User: The target is a lysozyme from Pseudomonadota: MLFGRKNKDIDIDQLREQLTFDEGKINEIYKDHLGYPTFGIGHLVLEGDPEYGLEVGTSVTEDRVVECFAKDVETVVEDCKKLHEGWEDYPQEVKQVIANMMFNMGLTRLSKFNKHNAALQCGDWPTAAIEGRDSRWYEQVTNRAERLMKRLEAL
The starting design is an 85-residue minibinder: SEEDAPVSPEENAEAEAEEVELTARIARLKAEADEMHRAHANGEDGLTDEEAEEAIEEKGSQILSAQDQLNTTEEAIARYARQNQ
How does it sit?

Model: All structures and binding effects here are inferred by computation, not observed. The binder's second helix does most of the touching. Its Asp68 rests on target Val141 and Asn143 and hydrogen-bonds to the backbone of target Thr142, Asn143 and Arg144. Binder Ile63 and Leu64 cover target His33, with Leu64 also reaching Val141. Binder Ser61 and Thr72 hydrogen-bond to target Gln140 and Asn143 respectively, while binder Asn71 and Glu75 meet target Phe21. From the first helix, Lys30 and Asp34 hold target Lys31.

Each step modifies the incumbent, the best design so far.

User: What happens with binder Asp68 to Asn and Glu75 to Gln?

Model: This is expected to hurt badly, and no reliable pose emerges. Both changes remove a negative charge. Asn probably accepts the target's backbone hydrogen bonds less well than Asp, though the change beside target Phe21 may contribute.

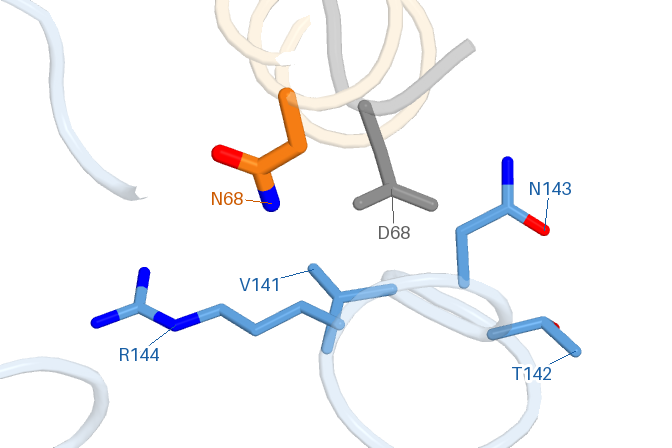
Binder Asp68 to Asn, with the old side chain gray, the new one orange and target Val141 through Arg144 blue. These views use one predicted model apiece and draw its polar contacts as dashes; the description keeps to bonds found in a majority of the models.

User: And Asp68 to His with Gln69 to Trp?

Model: The pair is expected to hurt greatly, leaving the binder's placement uncertain. His may not reproduce Asp's backbone bonds, and Trp adds bulk where Gln69 only grazes target Asn143.

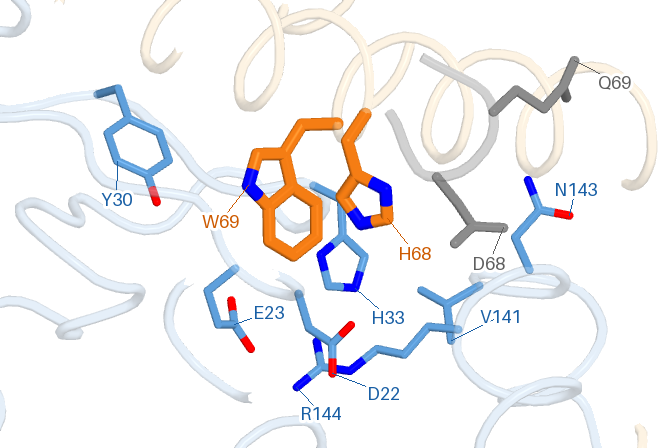
Asp68 to His and Gln69 to Trp, near target Val141, Asn143 and Arg144.

User: What about His37 to Arg and Leu64 to Val?

Model: These are expected to hurt severely, with no dependable pose. Val may be too short to span target His33 and Val141, while Arg brings length and charge near target Leu34.

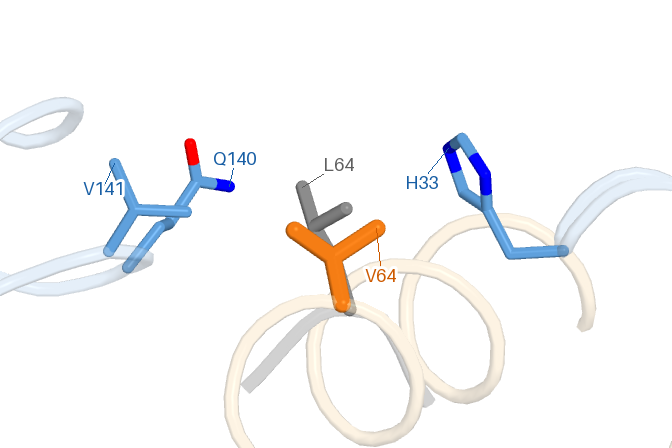
Leu64 to Val, beside target His33, Gln140 and Val141.

User: Glu57 to Asp and Ile63 to Phe?

Model: Together they are expected to hurt a great deal, and the complex becomes uncertain. Glu57 only brushes target Leu34, whereas Ile63 lies against target His33, so an ill-fitting ring is a plausible cause.

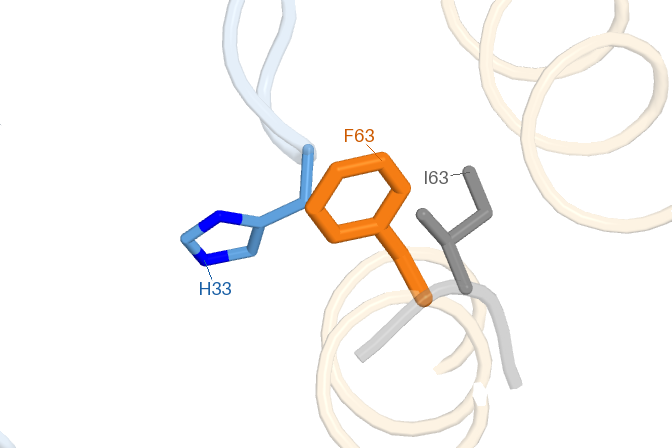
Ile63 to Phe, beside target His33.

User: How do Gly60 to Thr and Glu75 to Trp fare?

Model: They are expected to hurt. Thr settles against target Leu34, Trp keeps the contact with target Phe21, and binder Glu57 and Ser61 gain bonds to target Arg136. However, binder Asn71 loses its hydrogen bond to Phe21's backbone, which may outweigh those gains.

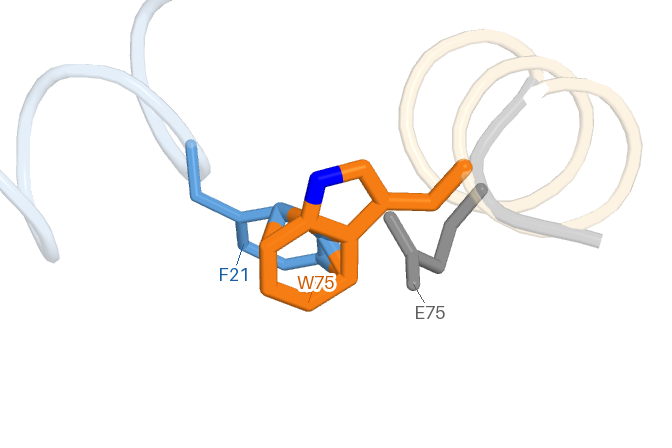
Glu75 to Trp, beside target Phe21.

User: Lys30 to Gln with Leu64 to Ile?

Model: This step is expected to make little difference, so the starting design stays. Ile preserves the packing against target His33 and Val141, suggesting that a similarly sized hydrophobe fits. The bond to target Lys31's backbone disappears, while binder Ser65 gains one to target Gln140's backbone.

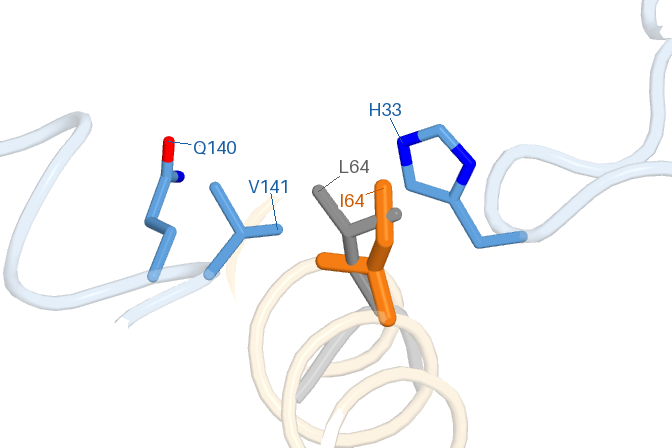
Leu64 to Ile, beside target His33, Gln140 and Val141.

User: What about Glu11 to Gln and Ala76 to Lys?

Model: The pair is expected to help, and both changes enter the incumbent. Neither position steadily touches the target before or after, so contacts do not explain the gain. The binder's reduced negative charge might matter.

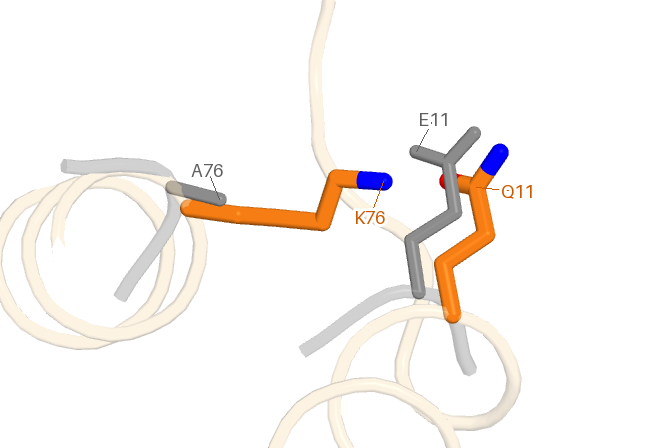
Glu11 to Gln and Ala76 to Lys, with no target residue close enough to draw.

User: Asp34 to Glu and His37 to Leu?

Model: They are expected to hurt sharply. Glu keeps the charge but loses the salt bridge to target Lys31, hinting that reach matters. Leu gives up the light touch on target Leu34, and binder Ser61 lets go of target Gln140, although binder Asn71 gains a bond to target Asp22's backbone.

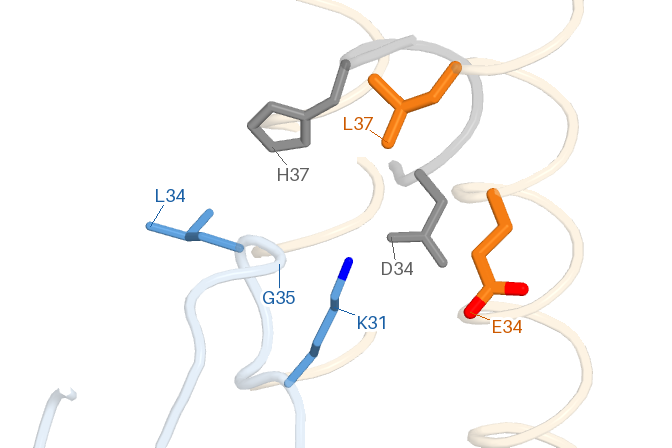
Asp34 to Glu and His37 to Leu, near target Lys31, Leu34 and Gly35.

User: And Asn71 to Ala with Thr72 to Phe?

Model: That is expected to hurt. Ala loses both the packing and the backbone bond at target Phe21, and Phe merely leans on target Asn143 where Thr hydrogen-bonds. Binder Asp68 gains a bond to Asn143, apparently too little compensation.

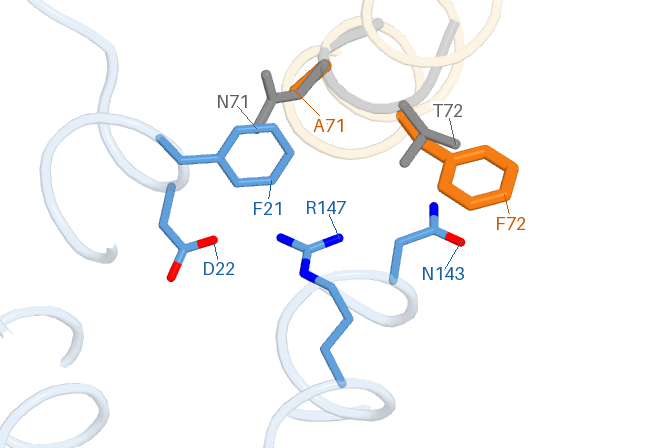
Asn71 to Ala and Thr72 to Phe, near target Phe21 and Asn143.

User: Ser61 to Tyr and Asp68 to Tyr?

Model: These changes are expected to hurt heavily, leaving no convincing pose. Large rings probably cannot reproduce the close hydrogen bonds to target Gln140 and the backbone from Thr142 to Arg144.

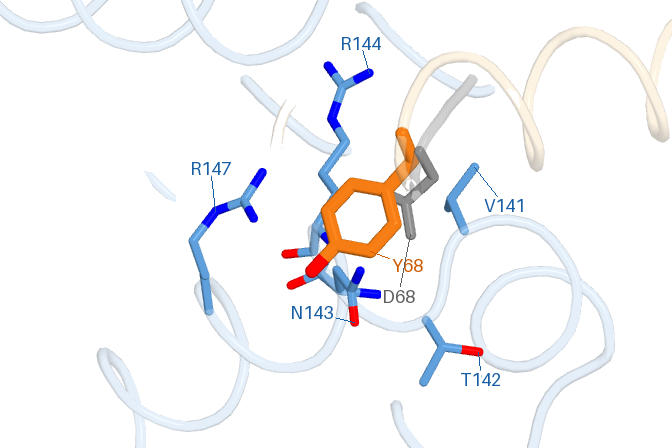
Asp68 to Tyr, laid onto the earlier design's pose beside target Val141 through Arg144.

User: What do Ile56 to Met and Ser61 to His do?

Model: They are expected to hurt greatly, which the contacts do not explain. Met skims target Leu34 as Ile does, His keeps the bond to target Gln140 and adds packing, and binder Glu58 gains a salt bridge to target Arg136.

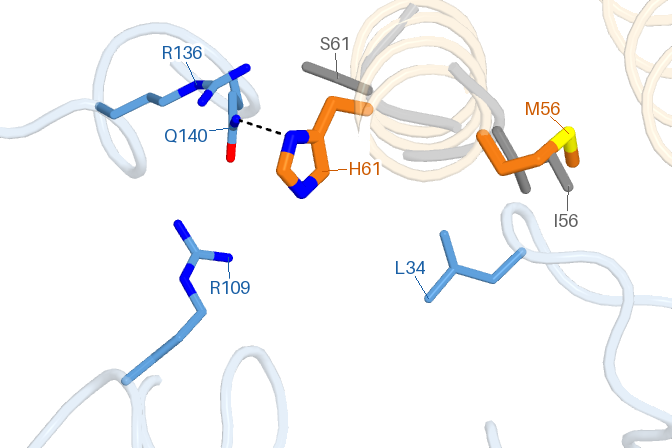
Ser61 to His and Ile56 to Met, near target Leu34, Arg136 and Gln140.

User: Ser65 to Gln with Asp68 to Tyr?

Model: This is expected to hurt badly, and the binder finds no clear placement. Ser65 hardly meets target Gln140, so losing Asp's backbone bonds seems the likelier cause.

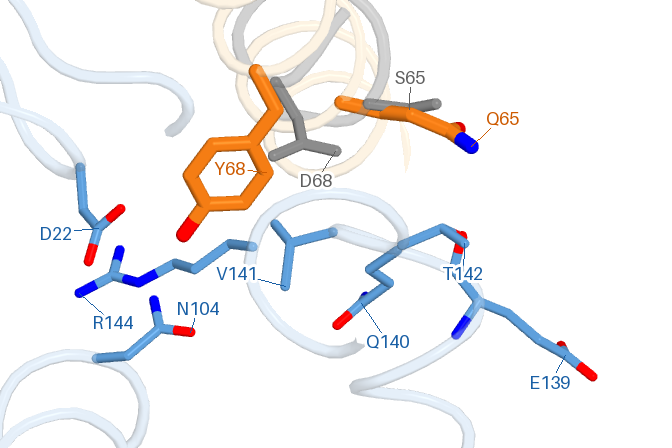
Asp68 to Tyr and Ser65 to Gln, laid onto the earlier pose near target Gln140, Thr142 and Arg144.

User: How about Lys30 to His and Asn71 to Gln?

Model: The combination is expected to hurt. Gln retains both interactions with target Phe21, and binder Asp68 adds a bond to target Asn143. The new His only grazes target Lys31 through His33, so the missing bond to Lys31's backbone may contribute, though its loss is tolerated in the step with Gln30.

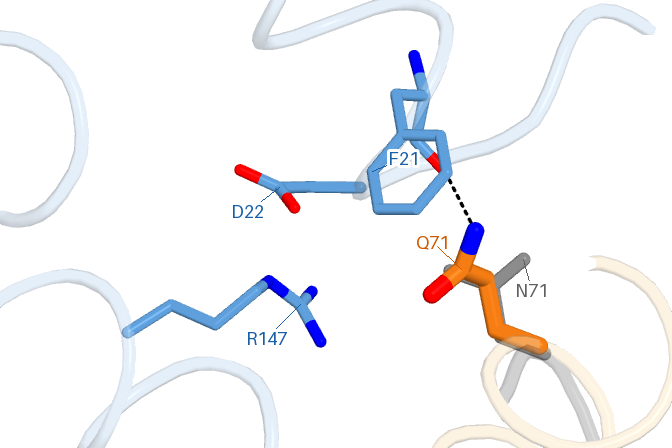
Asn71 to Gln, beside target Phe21, Asp22 and Arg147.

User: Asp34 to Asn and Asp68 to Asn?

Model: These are expected to hurt severely, with no trustworthy pose. Shape is nearly preserved, which points to charge: a neutral amide cannot form the salt bridge to target Lys31 and generally holds backbone NH groups less strongly.

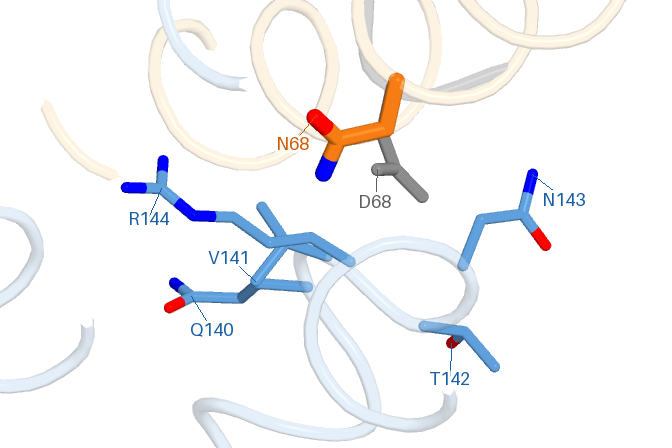
Asp68 to Asn, laid onto the earlier pose beside target Gln140 through Arg144.

User: And Ala33 to Val with Glu74 to Lys?

Model: This step is expected to help greatly and becomes the incumbent. Val reaches target Leu34, where Ala makes no steady contact. Binder Ile56 also closes onto Leu34 and binder His37 onto target Tyr36, while binder Asn71 loses its packing against target Phe21. Better burial of hydrophobic Leu34 is a plausible reason, but Lys74, despite lacking steady contact, could contribute through charge.

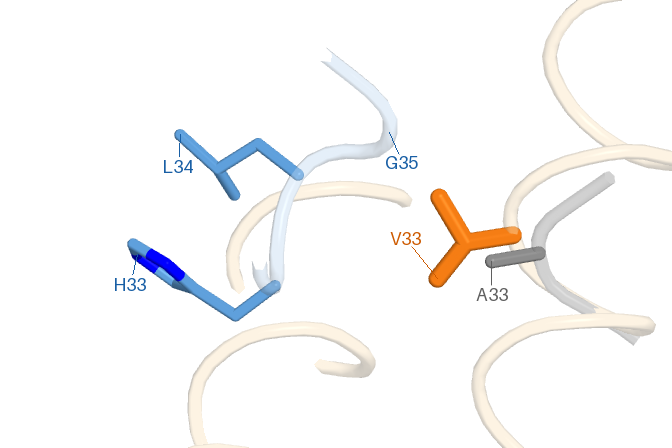
Binder Ala33 to Val, beside target His33, Leu34 and Gly35.

User: Gly60 to Asn and Asp68 to Trp?

Model: They are expected to hurt a great deal, and the pose becomes unreliable. Trp's ring cannot accept Asp's hydrogen bonds, and Asn may crowd target His33 and Leu34.

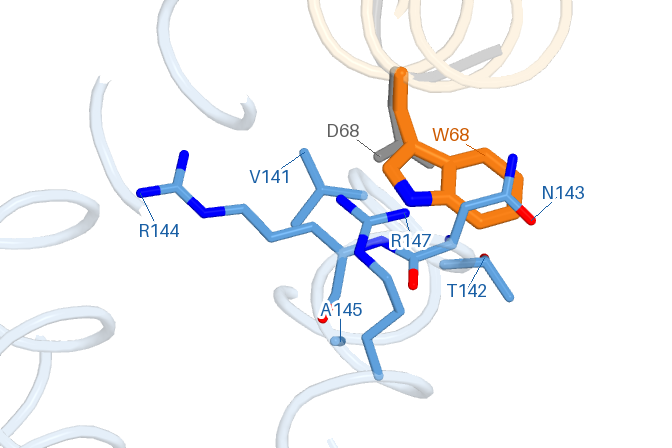
Asp68 to Trp, laid onto the earlier pose beside target Val141 through Ala145.

User: What about Asp34 to Ala and Leu64 to Gln?

Model: The pair is expected to hurt heavily, with no settled pose. Ala removes target Lys31's salt-bridge partner, and Gln puts a polar group where Leu lies against target His33 and Gln140. Either could be responsible.

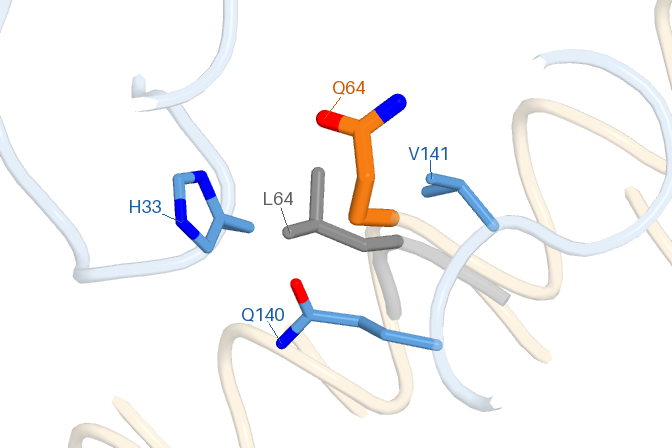
Leu64 to Gln, laid onto the earlier pose near target His33, Gln140 and Val141.

User: Ser61 to His and Leu64 to His?

Model: These are expected to hurt badly, leaving the docking uncertain. Two polar rings may fit poorly where small Ser bonds to target Gln140 and nonpolar Leu covers target His33.

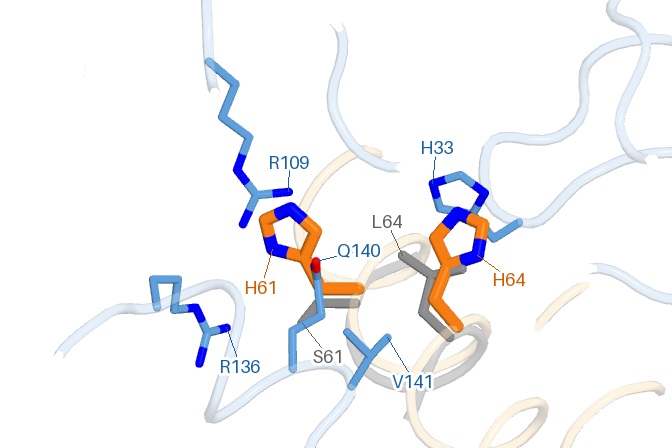
Leu64 to His and Ser61 to His, laid onto the earlier pose near target His33, Gln140 and Val141.

User: Which design comes out best?

Model: The incumbent carrying Glu11 to Gln, Ala33 to Val, Glu74 to Lys and Ala76 to Lys. It is predicted to bind far better than the start, with a confidently modelled interface.
Its sequence is: SEEDAPVSPEQNAEAEAEEVELTARIARLKAEVDEMHRAHANGEDGLTDEEAEEAIEEKGSQILSAQDQLNTTKEKIARYARQNQ

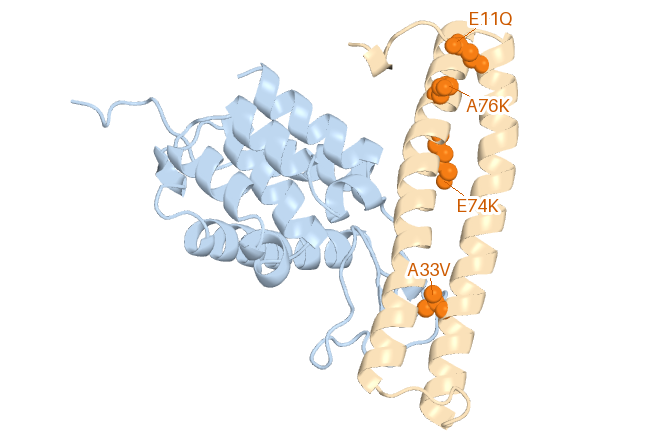
The final complex, with the target pale blue, the binder pale orange and side chains that differ from the start as orange spheres.

User: What does this target want from a binder?

Model: The predictions favor two short acids on the binder: Asp68 against the target backbone from Thr142 to Arg144, and Asp34 opposite target Lys31. They favor medium aliphatic side chains between these, with Ile63 and Leu or Ile at 64 on target His33, and Val33 and Ile56 around target Leu34. Compact polar residues complete the interface: Ser61 for target Gln140, Asn71 for the backbone of target Phe21 and Asp22, Thr72 for target Asn143, and His37 for target Leu34 and Tyr36. Less negative charge outside the interface accompanies both improvements.

They disfavor replacing either key acid, putting rings at binder positions 61, 63 or 72, and making position 64 shorter or polar. Extra contacts alone do not assure a gain. Because every change comes paired with another, each single-position preference remains an inference.